# Sequence variants of a minibinder against a hydantoinase B/oxoprolinase domain-containing protein

The target was a hydantoinase B/oxoprolinase domain-containing protein.

Target sequence: MNNVTFGDDTMGYYETIAGGAGAGEGFHGRSGVHTHMTNTRITDPEILESRYPVILREFRLRENSGGGGKWRGGDGVVRSLQFRRPLSLSLLTERRVFAPYGLNGGENGERGLNLLKRKSRTVNLGGKINIAIEPGDILEIRTPGGGGFGTNSI

Starting binder sequence: HLSPPKKAVFRVSSRQAERLKRIMERYYRRLKEEGADAMIGQGDGYLIDVGEESDLWANVDSYEKTLIIEFREKELTPLVRRLLRELVRVARQ

This is the structural model for those sequences.
């Protein structure tokens, strides 16, 4: 779960950002660039920036965030939004404290990380938080990588 | 960049989590009153972050039932050091 909500008294916005999928017997986990989430889609960047006071700074794979193993977990993503106005931000995310587990000797995926960059300062927001946004703030969301499956045998 | 902070992790009850949140709110108000660089976040998780370099960072999460504290011991002011001690005291109960 990687849910981002922001708004003020005149508008609100939400989206769900994909993490890497876990691996299983016989398959690698899919990376989270764009996963199918029931009833959830990533808004087109041009539409996002035209309707909301944000700038999309970064949206890419979080390389090597998936856990290793015989079958590798999928990679998460990095998504960075810069805010142009004061807003209320709400995050509801998981796997920021405990990594996605590997299975049958597979390695864990990387934990998610939610960073707020304000002026010269970077703050780890944790997974579940409401916070006041100031103009120029950058929210960098790093979604979890999926857990690996099985050991690499020699 | 920065040297890694020291880290402490506690498993906490719902009652402890609520007490920890109230402590964080109280110290945040005092820190802001003194002009300190501090941020607070609220919700199902609770966060306090003190200092330009996050000299003390603490997060309590009621669903994960955890308190995580990261701190740079040599950089703590007396007020922030008291905050650290209070968080640990409650987490050990």
């Amino acid at each position: 779960m990687n849910n981002v909500t922001f708004g003020d008294d005149t508008m609100g916005y939400y989206e769900t950002i994909a993490g890497g999928a876990g691996a299983g017997e016989g398959f690698h986990g899919r990376s989270g660039v764009h996963t199918h989430m029931t009833n959830t889609r990533i808004t087109d960047p041009e539409i996002l920036e035209s309707r909301y006071p944000v700038i999309l700074r970064e949206f890419r794979l979080r390389e090597n965030s998936g856990g290793g193993g015989k079958w590798r977990g999928g990679d998460g993503v990095v998504r960075s939004l810069q805010f142009r106005r004061p807003l209320s931000l709400s995050l509801l995310t998981e796997r920021r404290v405990f990594a996605p587990y590997g299975l049958n000797g597979g390695e864990n995926g990387e934990r998610g990380l939610n960073l707020l960059k304000r002026k010269s300062r970077t703050v780890n927001l944790g997974g579940k938080i409401n916070i006041a946004i100031e103009p120029g703030d950058i929210l960098e969301i790093r979604t979890p990588g999926g857990g690996g499956f099985g050991t690499n045998s020699i | 960049h920065l040297s890694p902070p020291k880290k402490a992790v506690f498993r906490v009850s719902s009652r402890q989590a609520e007490r920890l949140k109230r402590i964080m709110e109280r110290y945040y108000r005092r820190l802001k009153e003194e002009g300190a660089d501090a941020m607070i976040g609220q919700g199902d998780g609770y966060l306090i972050d003190v200092g330009e370099e996050s000299d003390l960072w603490a997060n309590v999460d009621s669903y994960e039932k955890t308190l995580i504290i990261e701190f740079r011991e040599k950089e703590l002011t007396p007020l922030v050091r008291r905050l650290l001690r209070e968080l640990v005291r409650v987490a050990r109960q």

All structures and outcomes below were computed rather than measured, and real binding may differ.

## 1. G43V+E52P

The model suggested that G43V+E52P left affinity for the target lower than before. Both binder residues lay in loops, where G43 had grazed target N130 and E52 had grazed target R121. The variant could not be placed reliably on the target. Valine and proline both restrict the backbone and may have distorted these loops, but their effects were not separated.

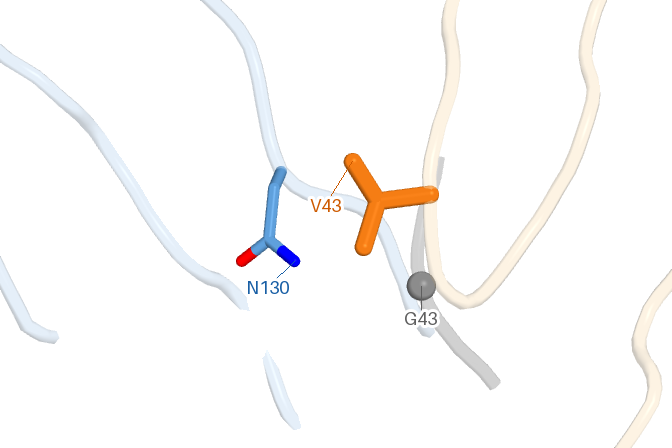
G43V beside target N130, with the old side chain in gray, the new one in orange and target residues in blue. These views use one predicted model apiece and draw its polar contacts as dashes; the text follows the consensus of the predictions, so the two can differ.

## 2. A38Y+G51R

Variant A38Y+G51R was predicted to bind more loosely than the parent sequence. Binder A38, in strand 2, had made only slight contact with target R121, while the backbone of loop residue G51 had hydrogen-bonded to it. No dependable complex emerged. A bulky ring or a second positive charge near this arginine could each have been responsible.

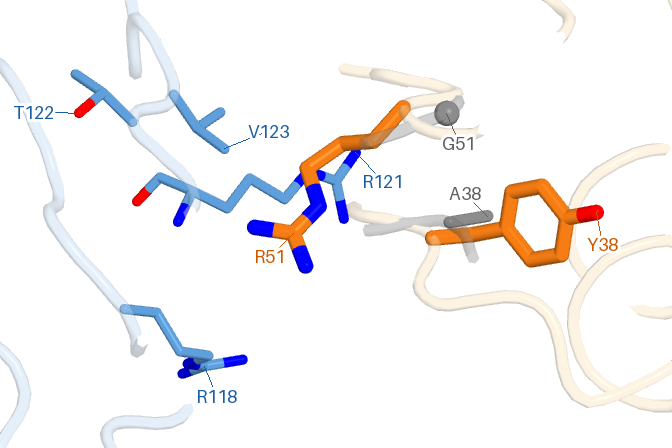
A38Y+G51R superimposed on the parent pose, with target R118, R121, T122 and V123.

## 3. D44L

For mutant D44L, predicted target binding was diminished. Binder loop residue D44 had rested against target K128, whereas the leucine variant had no well-defined position on the target. The edit removed a negative charge beside a lysine, but the aspartate had formed no salt bridge there, and the contacts did not establish a cause.

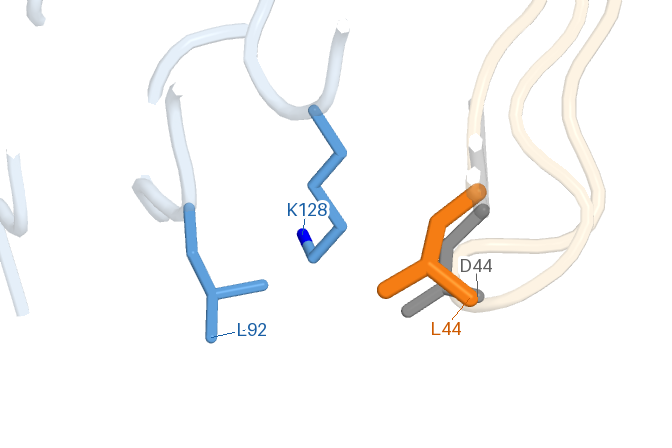
D44L with target L92 and K128.

## 4. G43Y+W57Q

Put simply, G43Y+W57Q was expected to make the binder hold the target less tightly. Binder W57, in strand 4, had both packed against target N124 and hydrogen-bonded to its backbone, while G43 had only brushed target N130. The variant's binding mode was unresolved. Glutamine can donate a hydrogen bond but lacks the broad indole surface, although the large residue at position 43 was an equally plausible cause.

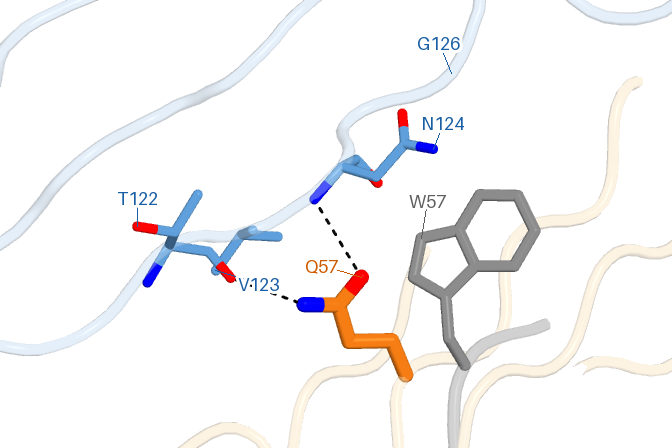
W57Q with target T122, V123, N124 and G126.

## 5. S54N

Following S54N, the binder was predicted to bind the target more tightly. The serine, in a binder loop, had scarcely reached target T122, whereas asparagine formed a hydrogen bond to that residue's backbone. The longer amide side chain probably bridged a gap that the hydroxyl could not, satisfying a polar group on the target strand. S54N was carried forward into the parent sequence.

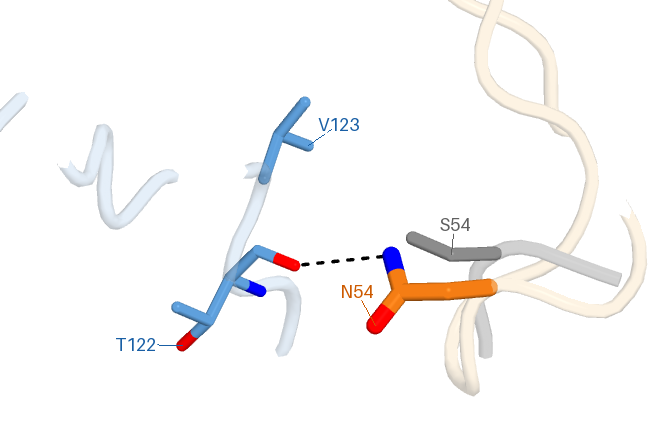
S54N with target T122 and V123.

## 6. Y46Q+D49N

The main predicted effect of Y46Q+D49N was a weaker interaction with the target. Both edits fell in binder strand 3. Y46 had been marginal to target I129, but D49 had made a salt bridge and a backbone hydrogen bond with target R121 and had packed against target V123. The modelled placement of the variant was uncertain. Asparagine keeps the shape of aspartate without its charge, so loss of the salt bridge was a likely contributor, though Y46Q could not be excluded.

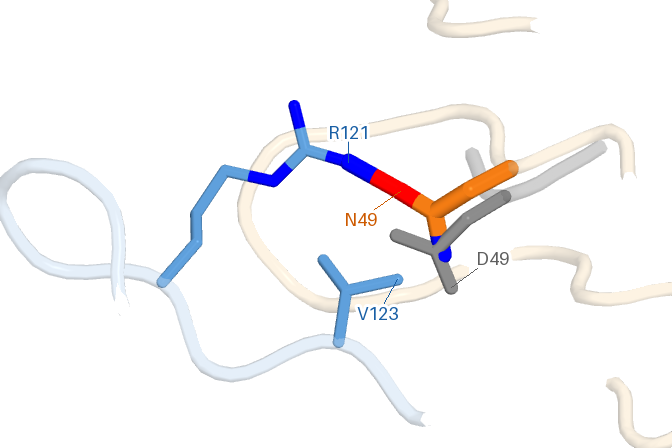
D49N with target R121 and V123.

## 7. M39Q+L47A

The model suggested that M39Q+L47A left affinity far lower than before. Binder M39, in strand 2, had lain against target R121 and V123, and binder L47, in strand 3, against target L125. No credible pose was obtained. One edit made a side chain polar and the other shortened one, so together they probably stripped much of the nonpolar cover from this face of the target.

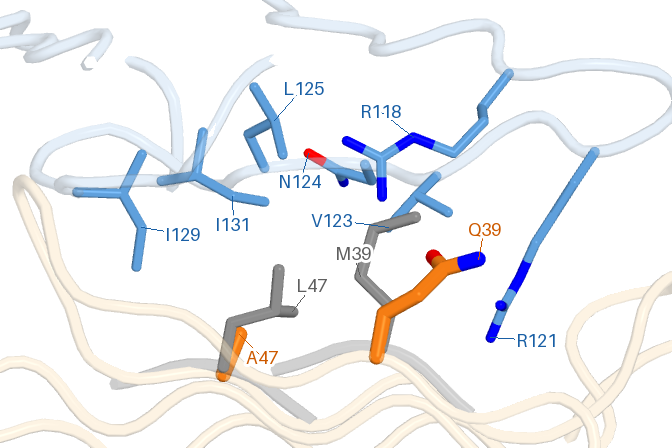
M39Q+L47A superimposed on the parent pose, with target residues including R121, V123, L125 and I129.

## 8. D44E+Y46F

Variant D44E+Y46F was predicted to bind about as well as the parent sequence. In the current parent, binder D44 only skimmed target K128, and the longer glutamate packed against it. Binder F46 remained as peripheral to target I129 as the tyrosine had been. Closer contact with the lysine thus brought no net gain in this pair, and the tyrosine hydroxyl appeared dispensable. Neither edit was retained.

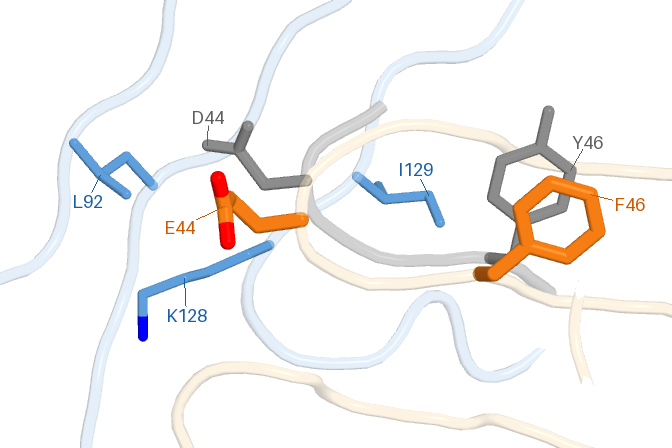
D44E+Y46F with target L92, K128 and I129.

## 9. E52H

For mutant E52H, computed target binding was reduced. In the parent carrying S54N, binder E52 hydrogen-bonded to target S120. Histidine lost this bond and made only glancing contact with target R121. The flexible carboxylate was probably better suited to reaching the serine, and its charge to the neighbouring arginine, an interpretation also consistent with the earlier variant containing E52P.

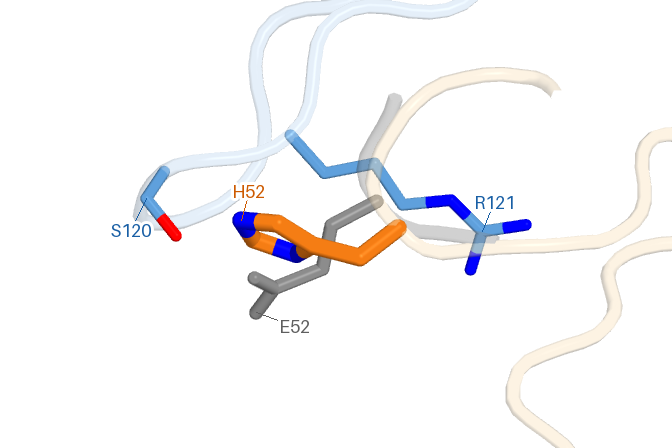
E52H with target S120 and R121.

## 10. G45L

In short, G45L was expected to make the binder hold the target much less tightly. G45, in binder strand 3, had formed a hydrogen bond with target K128, main chain to main chain. With leucine, the complex could not be modelled with confidence. Glycine probably allowed the two backbones to approach closely, leaving little room for a branched side chain.

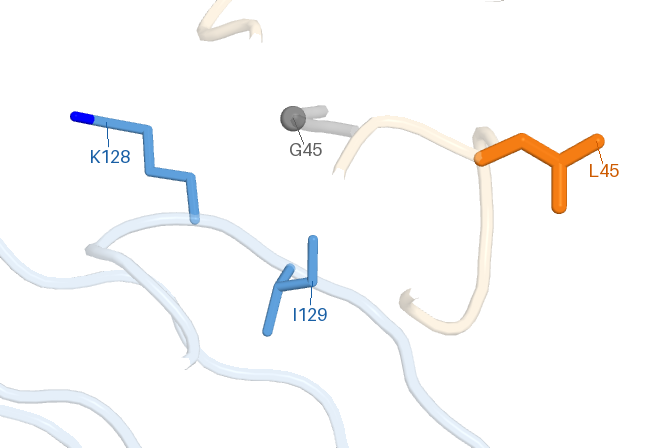
G45L superimposed on the parent pose, with target K128 and I129.

## 11. D37Q+G41Y

Following D37Q+G41Y, the binder was predicted to bind the target far more weakly. Binder loop residue D37 had formed a salt bridge with target R121, and G41, in strand 2, had lightly touched target I129 and N130. The variant did not settle into a reliable pose. Neutralising the aspartate and inserting a ring close to the target strand were both plausible causes, and neither was tested alone.

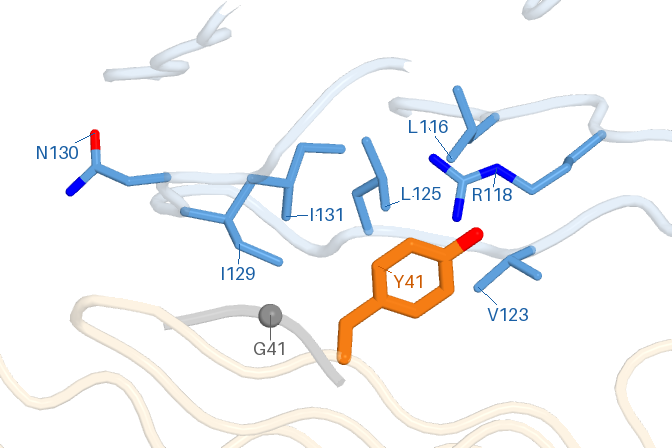
G41Y with target residues including V123, L125, I129, N130 and I131.

## 12. M39R

The chief consequence of M39R was a large predicted weakening of the interaction. The binder methionine had packed against target R121 and V123, and no trustworthy arrangement was found with arginine in its place. A positive charge was probably repelled by R121 and poorly accommodated against the valine. Together with the variant containing M39Q, this pointed to a preference for a nonpolar residue here.

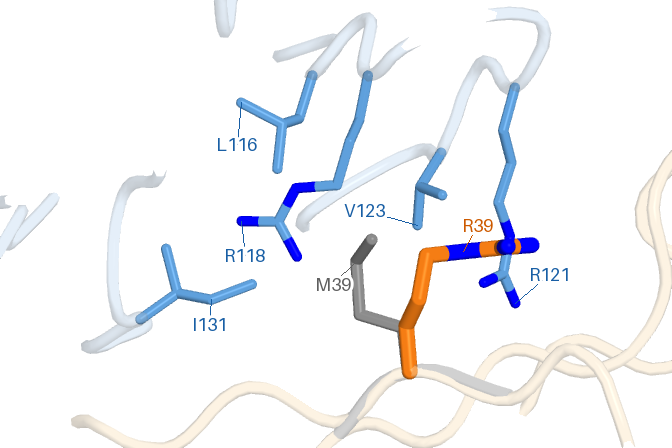
M39R superimposed on the parent pose, with target L116, R118, R121, V123 and I131.

## 13. G43A

The model suggested that G43A lowered affinity for the target. Alanine packed against target N130, which the glycine had hardly contacted. Elsewhere, binder L47 gained contact with target V123, while binder M39 lost contact with target R121. Even a methyl group therefore seemed to shift the interface unfavourably. All three substitutions of G43 appeared in variants predicted to be weaker, suggesting that this loop relied on the conformational freedom of glycine.

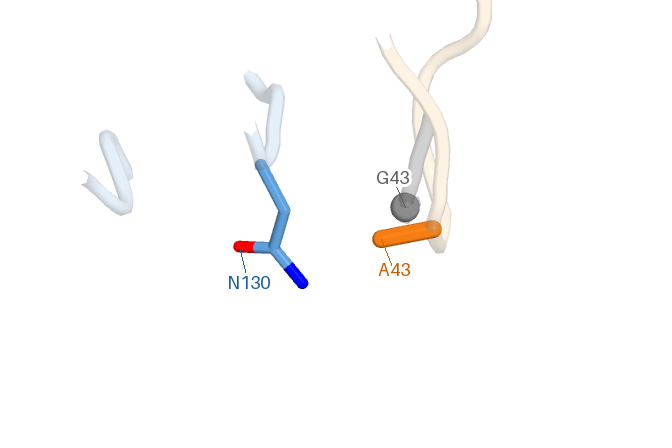
G43A with target N130.

## 14. Y63W+E64K

Variant Y63W+E64K was predicted to bind far more loosely than the parent sequence. In this binder loop, Y63 had been in slight contact with target K128 and E64 had formed a salt bridge with it. The variant's position on the target was indeterminate. Charge reversal probably replaced attraction to the lysine with repulsion, although the larger ring at position 63 may also have contributed.

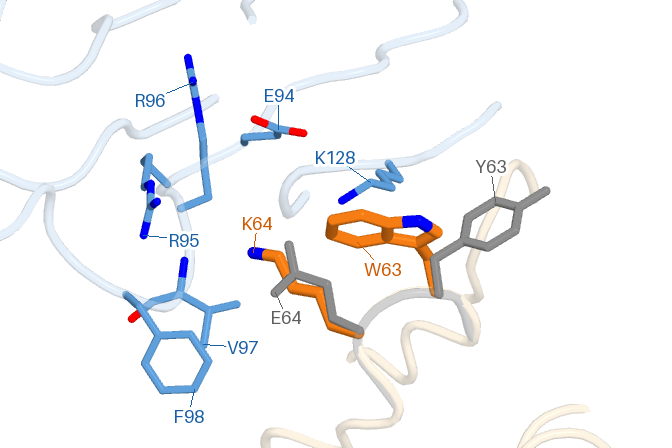
Y63W+E64K superimposed on the parent pose, with target residues including R95, V97, F98 and K128.

## 15. Q42R+D44W

For mutant Q42R+D44W, predicted target binding was enhanced. Binder R42, in strand 2, kept the glutamine's main-chain hydrogen bond to the backbone of target N130. Binder W44 packed against target K128, which the aspartate had only skimmed, and binder L47 gained contact with target V123. An indole can lie favourably along a lysine side chain, but the benefit could not be assigned to either edit. The result did argue against a need for negative charge at position 44. Both edits entered the parent sequence.

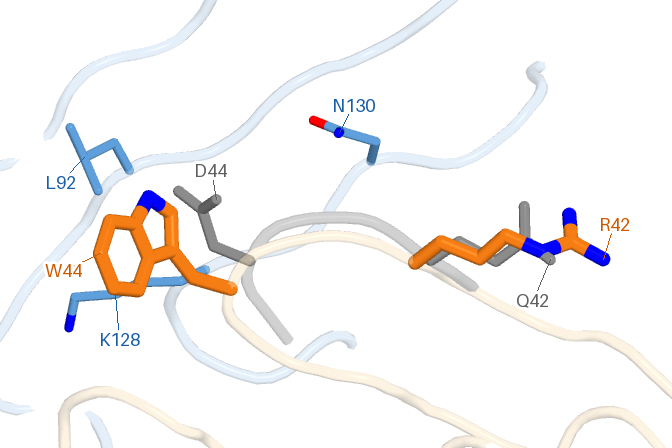
Q42R+D44W with target L92, K128 and N130.

## 16. R42Y+T66Y

Put simply, R42Y+T66Y was expected to loosen the binder's hold on the target. The backbone hydrogen bond from binder position 42 to target N130 again persisted. In binder strand 5, T66 had packed against target F98, whereas Y66 lay against target V97 instead. Binder L47 also lost its contact with target V123. The larger ring may have displaced the binder slightly, though removal of the arginine could also have mattered.

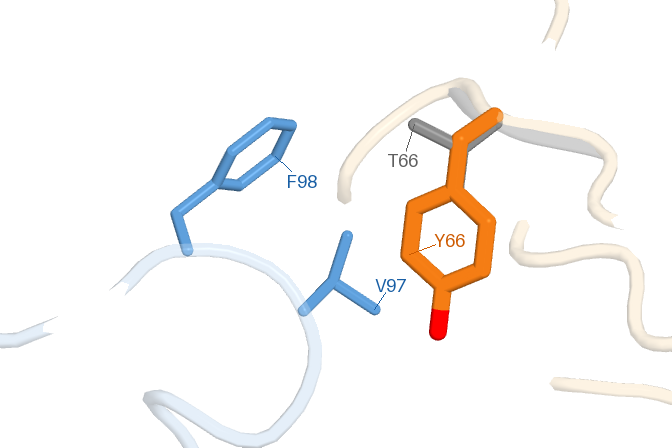
T66Y with target V97 and F98.

## 17. W44A+L47I

Following W44A+L47I, the binder was predicted to bind the target more tightly. Binder A44 still packed against target K128, so that contact did not require a large ring. Binder I47 kept the leucine's contacts with target L125 and I129 but lost the one with V123. The contacts did not explain the gain. The preference of isoleucine for β-strands may have helped, but the edits were not tested separately. Both were carried forward.

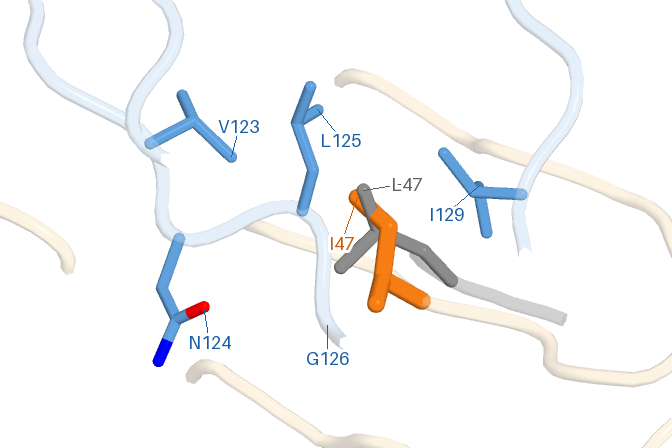
L47I with target V123, N124, L125, G126 and I129.

## Final design and interface preferences

The best design overall differed from the start by Q42R+D44A+L47I+S54N. Its predicted binding was far better than that of the starting binder, and its interface was modelled with confidence.

Final binder sequence: HLSPPKKAVFRVSSRQAERLKRIMERYYRRLKEEGADAMIGRGAGYIIDVGEENDLWANVDSYEKTLIIEFREKELTPLVRRLLRELVRVARQ

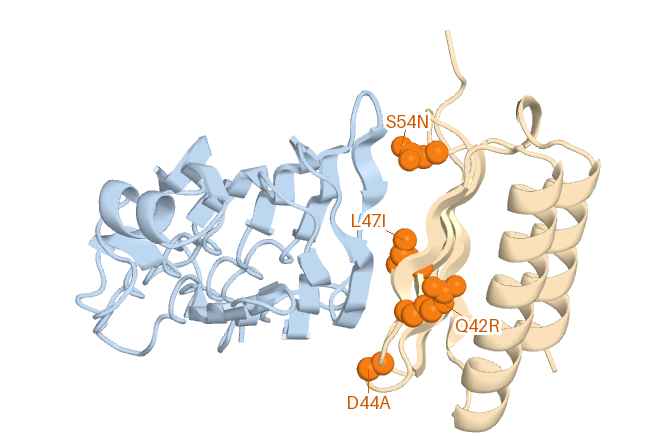
The whole final complex, with the target in pale blue, the binder in pale orange and side chains that differ from the start as orange spheres.

The predictions favoured a binder that paired its backbone with target K128 and N130, through binder positions 45 and 42, and covered the adjacent hydrophobic surface with nonpolar side chains. In the final model, binder M39 contacted target L116, R118, R121, V123 and I131, while binder I47 covered target L125 and I129. Binder T66 and I68 lay against a second patch at target V97 and F98.

Around this core, the predictions favoured acidic residues facing the target's positive charges: binder D37 and D49 at target R121, and binder D61 and E64 at target K128. This preference was inferred from the contacts and from paired edits. Further hydrogen bonds joined binder E52 to target S120, and binder N54 and W57 to the backbone of target T122 and N124, respectively. S54N was the only gain traced to a single edit. Binder position 44 followed no simple rule, since variants with glutamate, tryptophan or alanine were tolerated while the leucine variant fared worse.

The clearest changes to avoid, according to the predictions, were adding a side chain at binder G43 or G45, placing a positive charge at M39 and replacing E52 with histidine. Paired edits also argued, less directly, against removing or reversing the acidic charges at binder positions 37, 49 and 64, shortening positions 47 and 57, and adding bulk at positions 38, 41, 51 and 66.